Target, ribonuclease VapC from Actinomycetes: MTRWYLDTSAALKLLVDESESAELDSAIATASDVASCYLLETELRRAIARYDGLTQSDASDLLDRVDLHEVPPSLFREAGLLPGDALRSLDALHVAAAIRLGVDVVATYDRRMQQAVVAAGMRVVASGQDS

Starting nanobody, numbered sequentially along the chain: QVQLVESGGGLVQAGDSLRVSCAGSGFTFSDVLMGWFRQAPGKEREFVASISSSGRTNYADSVRGRFTISRDNAESMMYLQMNSLKPEDTAVYYCAAGAGKLRPLNRVSNVGYWGQGTQVTVSS

Backbone model:
Amino acid sequence: MTRWYLDTSAALKLLVDESESAELDSAIATASDVASCYLLETELRRAIARYDGLTQSDASDLLDRVDLHEVPPSLFREAGLLPGDALRSLDALHVAAAIRLGVDVVATYDRRMQQAVVAAGMRVVASGQDS
Amino acid sequence: QVQLVESGGGLVQAGDSLRVSCAGSGFTFSDVLMGWFRQAPGKEREFVASISSSGRTNYADSVRGRFTISRDNAESMMYLQMNSLKPEDTAVYYCAAGAGKLRPLNRVSNVGYWGQGTQVTVSS
């Protein structure tokens, strides 16, 4: 049984109606739980505004199924201290949260986050993404 | 094995009320997004209502204000209370579950598992 972390790119992929969406949904079905942090709520709800045919109710249904964790001041420090200079601040918070939660897998389509996740010893899933 | 069994369908008069039920087994019921779809003769199966694990509800515009979806997680049951029924509500009503899925139950393609359906007929 495995614990997954879900970032905003993967959450959006689940909500859109693309072939990658169904593949990701099937892969994540093997997880024992799916976690993220509260940045996901803000990022996802703001991103929905840019997508025709997606509603805030769609975001709420997905977020209800995700175990959302707070981002305390200590997590900001850990994110700021992550090695490497390519990772943007919000992505670093997601990576730091995933590390603290001890997840086995991070679902993300962001290439820079994928590199940081692998460097931290966690697995990446981006079903259907071209290499 | 996931199983969904509907009950409570029948023949009623326009303006009447009816409650249909769905018993779920083979999954952790309290963790699953649940819903109702319906299919009238010669038409495509359409969304009616959904209820999240936390109890948040969504309804198709055609039934909003008349139908109420609910769930009893302790008994692994979902219900649809249908008030002020109209002849156009005549359909087979299907229980739907998102077991093993995270996507919303707002369209047929997102449904993980279906029940066999229960017939609701509303005469004028």
């Amino acid at each position: 049984m495995t614990r997954w972390y879900l970032d905003t790119s993967a959450a959006l992929k689940l909500l859109v109606d693309e072939s990658e969406s169904a593949e990701l949904d099937s892969a994540i079905a093997t997880a024992s739980d799916v976690a993220s942090c509260y940045l996901l709520e803000t990022e996802l709800r703001r991103a929905i505004a840019r997508y025709d045919g997606l509603t805030q109710s769609d975001a709420s249904d997905l977020l209800d199924r995700v175990d959302l964790h707070e981002v305390p001041p200590s997590l900001f420090r850990e994110a700021g201290l992550l090695p490497g200079d390519a990772l943007r601040s919000l992505d670093a918070l997601h990576v730091a949260a995933a590390i603290r939660l001890g997840v086995d897998v991070v679902a993300t389509y962001d290439r820079r986050m994928q590199q940081a996740v692998v460097a931290a010893g966690m697995r990446v899933v981006a079903s259907g993404q071209d290499s | 094995q996931v199983q969904l069994v509907e009950s409570g369908g029948g023949l009623v008069q326009a303006g009447d009320s009816l409650r249909v039920s769905c018993a779920g087994s083979g999954f952790t019921f309290s963790d699953v997004l649940m819903g109702w779809f319906r299919q009238a003769p010669g038409k495509e199966r359409e969304f009616v209502a959904s209820i999240s694990s936390s109890g948040r509800t969504n309804y198709a515009d055609s039934v909003r204000g008349r139908f109420t979806i609910s769930r009893d997680n302790a008994e692994s049951m979902m219900y649809l209370q249908m008030n002020s029924l109209k002849p156009e509500d005549t359909a087979v009503y299907y229980c739907a579950a998102g077991a093993g899925k995270l996507r919303p139950l707002n369209r047929v393609s997102n449904v993980g598992y279906w029940g066999q359906g229960t017939q609701v007929t509303v005469s004028s």

All structures and binding outcomes described here were computed rather than measured.

## Mutant 1: positions 52, 54 and 102

The binding call for Ser52→Lys/Ser54→Arg/Leu102→Arg was a large predicted loss against its parent, the starting design. Binder Leu102, in CDR3, had occupied a largely hydrophobic patch formed by target Leu14, Ile28, Val34, Leu62 and Arg65. In CDR2, Ser54 had hydrogen-bonded to target Asp64, while Ser52 made only glancing contact. Burying a charge in the patch may have been costly, but the mutant could not be placed reliably and no mutation was isolated. The parent was kept.

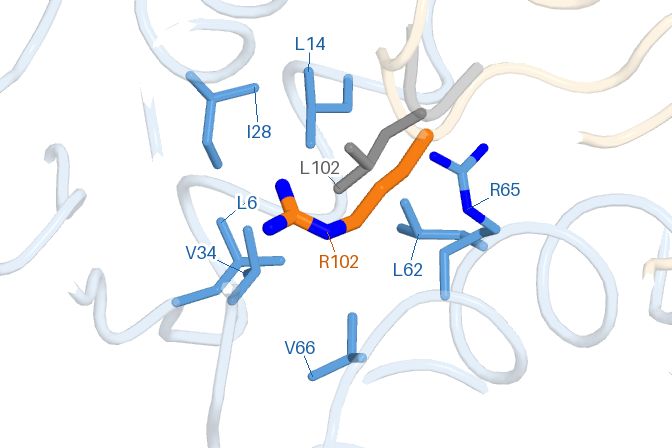
Leu102→Arg is laid onto the parent's pose near target Leu14, Ile28, Val34 and Leu62, with the old side chain gray, the new one orange and target residues blue. Each close-up shows one of several predicted models, with close polar atoms joined by dashes; the text follows the consensus of the predictions, so the two can differ.

## Mutant 2: position 98

The Gly98→Gln mutant was assessed next, and its predicted binding was stronger than the parent's. The CDR3 glycine had only grazed target Arg65, whereas glutamine hydrogen-bonded to it, probably because its amide could reach the arginine and act as an acceptor. Binder Asn106 also gained packing against target Asp58. This mutant became the parent.

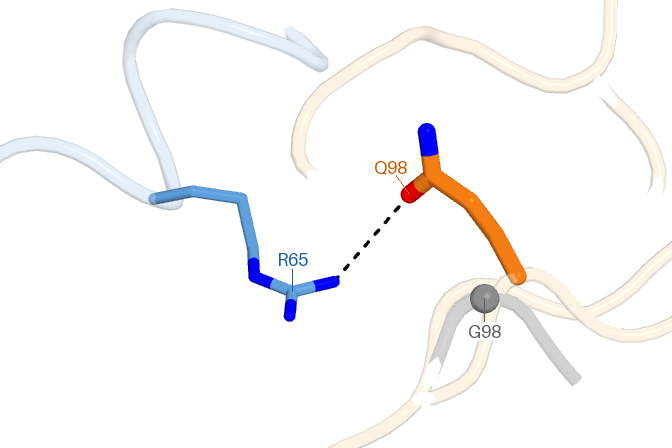
Gly98→Gln is shown with target Arg65.

## Mutant 3: positions 100, 101 and 107

After Gly100→Gln/Lys101→Tyr/Arg107→Tyr, predicted binding deteriorated sharply. In the parent's CDR3, Gly100 had lain near target Ala29 and Arg65, and Lys101 had rested against target Asp25 with its backbone bonded to target Arg65. Binder Arg107 had engaged target Asp17 and the backbone of target Leu15. Crowding or lost polar contacts could have been responsible, but there was no dependable pose to distinguish them. All three mutations were dropped.

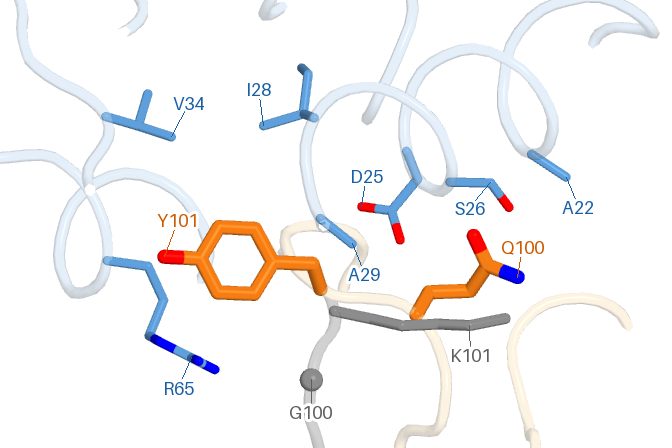
Gly100→Gln/Lys101→Tyr is shown with target Asp25, Ile28, Ala29 and Arg65.

## Mutant 4: position 103

The predicted effect of Arg103→Phe on binding was strongly negative. This CDR3 arginine had formed a salt bridge with target Asp17 and hydrogen bonds to the target backbone at Leu14 and Val16. Phenylalanine could supply neither, and apparently nothing in this parent compensated. No reliable complex emerged, and the parent stood.

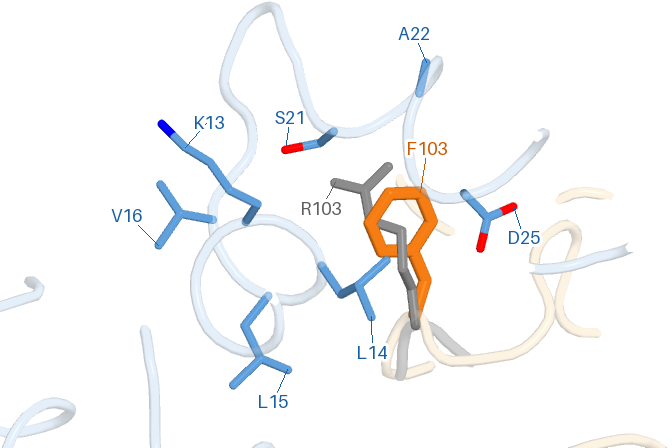
Arg103→Phe is shown with target Leu14, Val16, Ser21 and Asp25.

## Mutant 5: positions 56 and 101

Under Arg56→Lys/Lys101→Trp, modelled binding was far worse. Binder Arg56, in CDR2, had formed salt bridges with target Asp61 and Asp64 and bonded to the backbone of target Ser60. Lysine kept the charge with less hydrogen-bonding capacity, while tryptophan replaced a flexible side chain beside target Asp25 with a bulky ring. The mutant's placement was uncertain, so the cause remained unresolved. Neither mutation was retained.

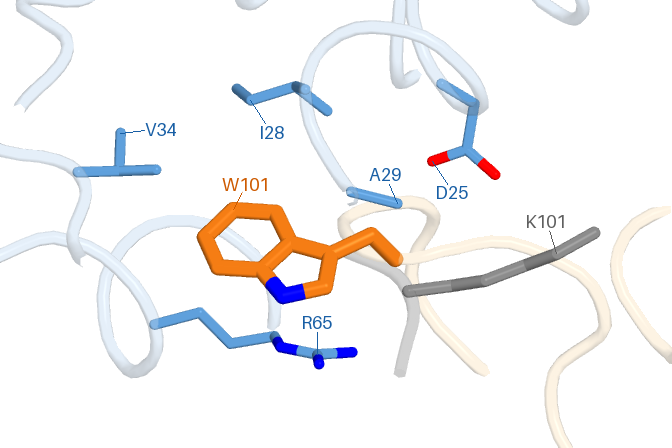
Lys101→Trp is shown with target Asp25, Ile28, Val34 and Arg65.

## Mutant 6: position 52

The computed binding outlook for Ser52→Asn was likely negative. Serine had only brushed target Asp61 and Asp64. Asparagine added a hydrogen bond to the latter, but binder Leu33, in CDR1, lost its packing on target Asp61. In this setting the new bond may not have repaid that loss, and the parent was kept.

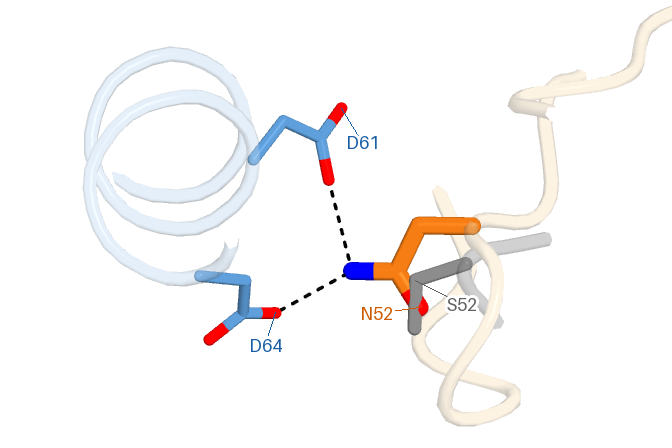
Ser52→Asn is shown with target Asp61 and Asp64.

## Mutant 7: position 58

The call for Asn58→Gln was a large loss in predicted binding. The CDR2 asparagine had packed against target Ser57. Glutamine carried the same amide one methylene farther out, which perhaps did not fit this parent's arrangement. The mutant had no trustworthy pose, and the old contact did not explain so large an effect. It was set aside.

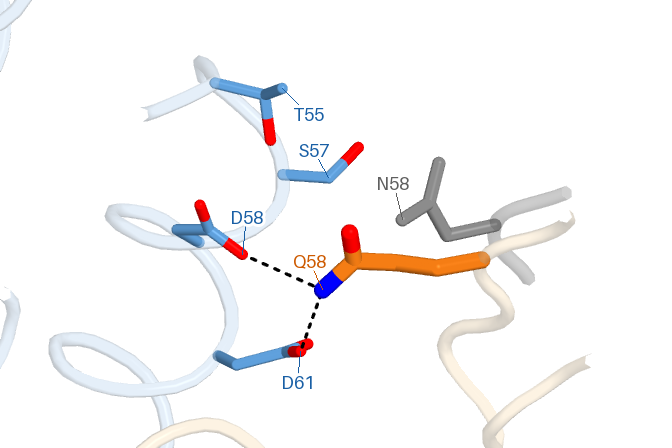
Asn58→Gln is shown with target Thr55, Ser57, Asp58 and Asp61.

## Mutant 8: positions 33 and 98

For the Leu33→Ile/Gln98→Leu mutant, predicted binding was much weaker than the parent's. A leucine side chain at 98 could not reproduce glutamine's hydrogen bond to target Arg65, and the β-branched isoleucine may have disturbed packing on target Asp61. The binding mode was unresolved and the two effects could not be separated. The parent stayed.

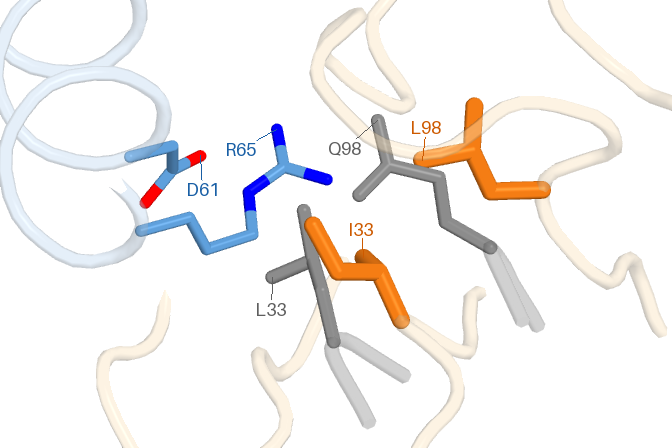
Leu33→Ile/Gln98→Leu is shown with target Asp61 and Arg65.

## Mutant 9: position 100

Modelled binding deteriorated greatly after Gly100→Leu. Glycine had scarcely met target Ala29 and Arg65, whereas leucine packed against target Asp25, and binder Arg56 gained packing on target Asp64. These added contacts did not explain the loss. One possibility was that the loop needed glycine's small size or backbone freedom. Glycine was retained.

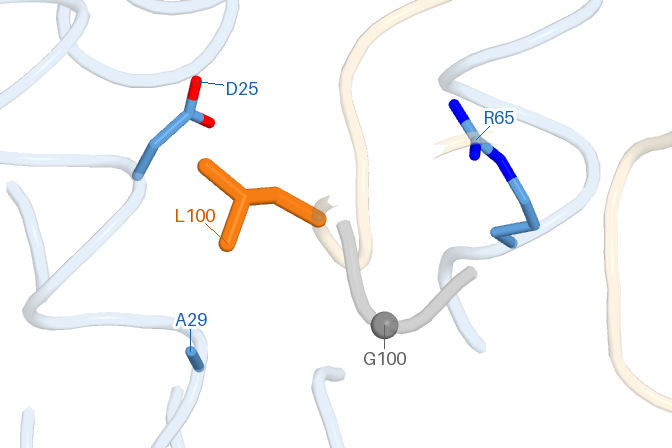
Gly100→Leu is shown with target Asp25, Ala29 and Arg65.

## Mutant 10: positions 52, 98 and 107

The computed effect of Ser52→His/Gln98→Asp/Arg107→Tyr on binding was strongly negative. Histidine added bulk near target Asp61 and Asp64, aspartate shortened the side chain that had reached target Arg65, and tyrosine removed a positive charge beside target Asp17. Any of these could have mattered, and no credible pose was available to show which. The parent was unchanged.

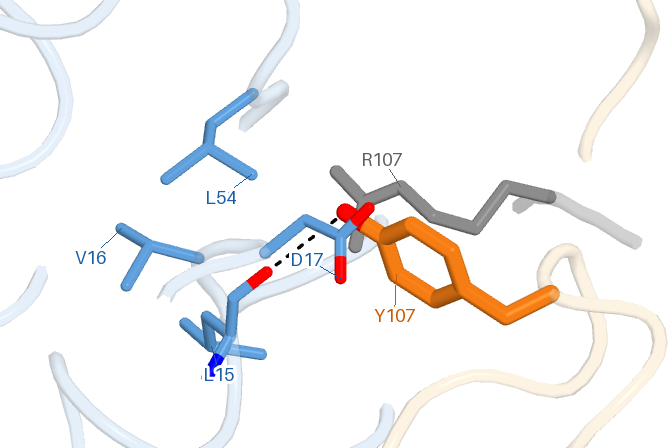
Arg107→Tyr is shown with target Leu15, Val16, Asp17 and Leu54.

## Mutant 11: positions 52, 101 and 103

Under Ser52→Asn/Lys101→Trp/Arg103→Phe, predicted binding was far better, and this mutant became the parent. CDR3 now sat differently on the target. Binder Trp101 packed against target Leu14, Ile28, Val34, Arg65 and Val66 and bonded through its backbone to target Asp25, largely taking over the original role of binder Leu102. That leucine now lay against target Leu14, Ser21 and Asp25, where binder Arg103 had been. Phe103 gave up the arginine's salt bridge, packed on target Leu15, Asp61 and Leu62, and made a backbone-to-backbone hydrogen bond with target Leu14. The backbone bond to target Arg65 passed from binder position 101 to Gly100.

In CDR2, Asn52 hydrogen-bonded to target Asp61 and Asp64, and binder Asn58 gained a bond to target Asp61. Binder Leu33 and Arg56 lost their packing on that aspartate, and Arg56 also lost its bond to the backbone of target Ser60.

Each mutation had appeared earlier in a losing mutant, so the benefit seemed to depend on the combination. Plausibly the two aromatic residues together supported the new loop arrangement.

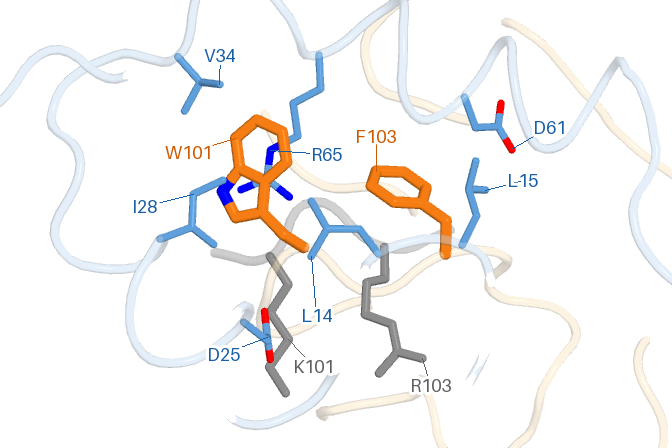
Lys101→Trp/Arg103→Phe is shown with target Leu14, Leu15, Ile28, Val34, Asp61 and Arg65.

## Mutant 12: position 56

The predicted binding outlook for Arg56→Asn was likely neutral. Arginine had packed on target Ser60 and formed a salt bridge with target Asp64, whereas asparagine made no lasting contact. Binder Asn52 and Asn58 also lost hydrogen bonds. In apparent compensation, binder Ser53 bonded to target Asp64 and binder Leu33 returned to target Asp61. The parent was kept.

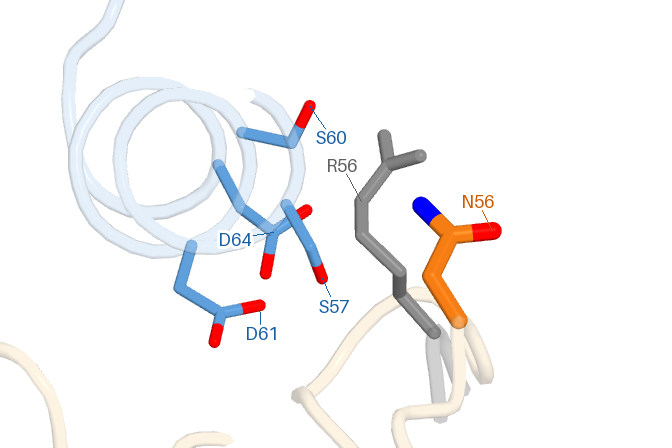
Arg56→Asn is shown with target Ser57, Ser60, Asp61 and Asp64.

## Mutant 13: positions 33 and 102

The binding call for Leu33→Ser/Leu102→Trp was a large predicted loss. Binder Leu33 had been only marginally in contact with target Asp61, while binder Leu102 had fitted against target Leu14, Ser21 and Asp25. Another large ring may have overcrowded CDR3, although the mutant could not be positioned with confidence and the serine may also have contributed. Both mutations were dropped.

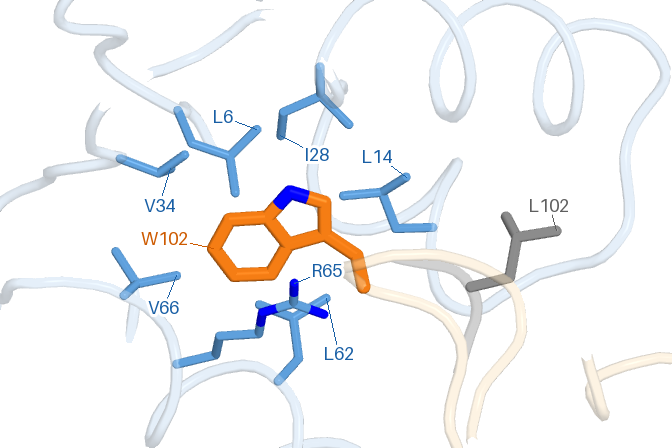
Leu102→Trp is laid onto the parent's pose, with target Leu14, Ile28, Val34 and Leu62 among the residues drawn.

## Mutant 14: positions 52 and 103

When Asn52→Arg/Phe103→Tyr was assessed, its predicted binding was much weaker than the parent's. Binder Arg52 exchanged asparagine's hydrogen bonds for a salt bridge with target Asp61 and a bond to the backbone of target Ser57. Binder Tyr103 kept most of phenylalanine's contacts but lost target Leu15. Although binder Trp101 gained packing on target Leu62, binder Asn58 and Gln98 lost their hydrogen bonds. The long arginine or the added hydroxyl may have displaced neighbouring contacts. The parent stood.

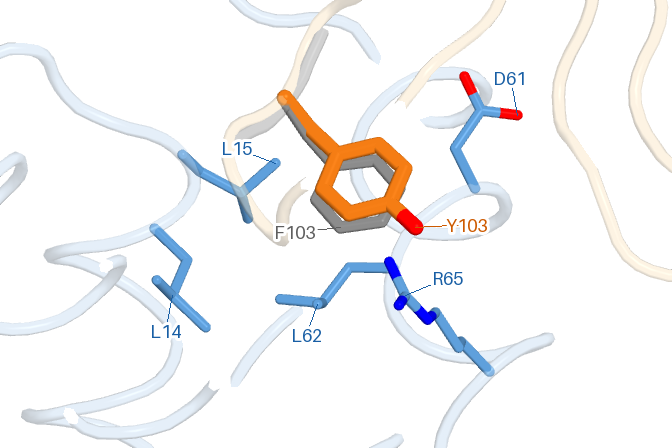
Phe103→Tyr is shown with target Leu14, Leu15, Asp61 and Leu62.

## Mutant 15: positions 56 and 58

Predicted binding improved after Arg56→Lys/Asn58→Gln. Binder Lys56 preserved the salt bridge with target Asp64 and packed against it instead of target Ser60. Where binder Asn58 had bonded to target Ser57 and Asp61, glutamine packed on that serine and bonded to target Asp58 and Asp61. Binder Leu33 also regained packing on target Asp61. Since Asn58→Gln alone had fared badly earlier, its fit here probably depended on the rearranged interface or the accompanying lysine. This mutant became the parent.

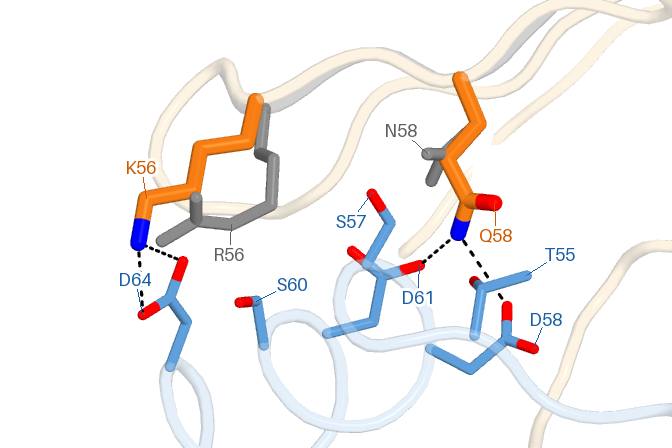
Arg56→Lys/Asn58→Gln is shown with target Ser57, Asp58, Asp61 and Asp64.

## Mutant 16: position 108

The predicted effect of Val108→Pro on binding was neutral. Neither residue made persistent contact with the target, and this part of CDR3 apparently tolerated proline's restricted backbone. Valine was retained.

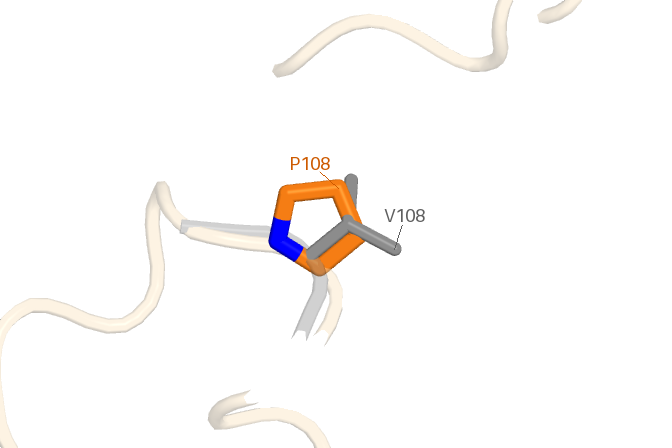
Val108→Pro is shown with no target residue close enough to draw.

## Mutant 17: positions 31, 102 and 107

Under Asp31→Glu/Leu102→Ile/Arg107→Tyr, modelled binding was far worse. Binder Asp31, in CDR1, and Arg107 had been at the fringe of the interface, whereas Leu102 had packed on target Leu14, Ser21 and Asp25. That made β-branching at 102 a suspect, but every mutant containing Arg107→Tyr had also lost heavily, and no reliable pose settled the matter. The parent was kept.

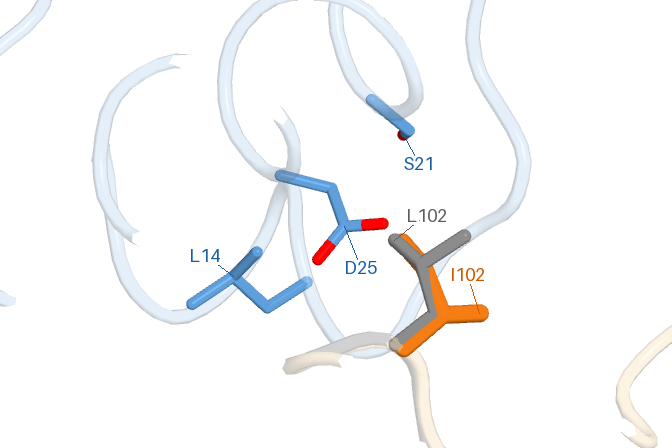
Leu102→Ile is shown with target Leu14, Ser21 and Asp25.

## What the predictions favored

Mutant 15 was the best design overall, with far better predicted binding than the start and a confidently modelled interface. It carried Ser52→Asn/Arg56→Lys/Asn58→Gln/Gly98→Gln/Lys101→Trp/Arg103→Phe.

Final sequence: QVQLVESGGGLVQAGDSLRVSCAGSGFTFSDVLMGWFRQAPGKEREFVASINSSGKTQYADSVRGRFTISRDNAESMMYLQMNSLKPEDTAVYYCAAQAGWLFPLNRVSNVGYWGQGTQVTVSS

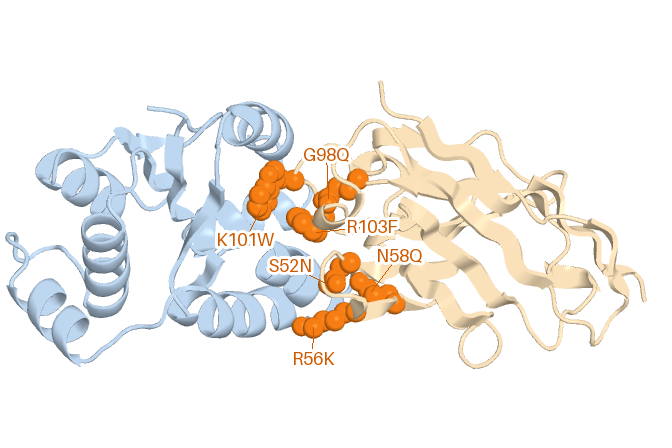
The whole final complex is shown with the target pale blue, the binder pale orange and side chains that differ from the start as orange spheres.

The predictions favored a hydrophobic CDR3 core, with Trp101 on the target patch around Leu14, Ile28 and Val34, binder Leu102 beside target Ser21 and Asp25, and binder Phe103 against target Leu15 and Leu62. Nearby, target Arg65 was best served by a glutamine side chain at binder position 98 and a glycine backbone at 100.

Along the target's acidic helix face of Asp58, Asp61 and Asp64, they favored hydrogen-bond donors in CDR2: Asn52, Ser54 and Gln58, together with Lys56. A positive charge at 56 suited this face but was dispensable in one background.

The predictions disfavored bulk at 100, and combinations that replaced Leu102 or Gln98 or put lysine, histidine or arginine at 52, although only Gly100→Leu was isolated. Extra contacts alone were a poor guide. Asn52, Trp101 and Phe103 were favored as a set, with Lys56 and Gln58 as a pair on that background, so these mutations were best carried together.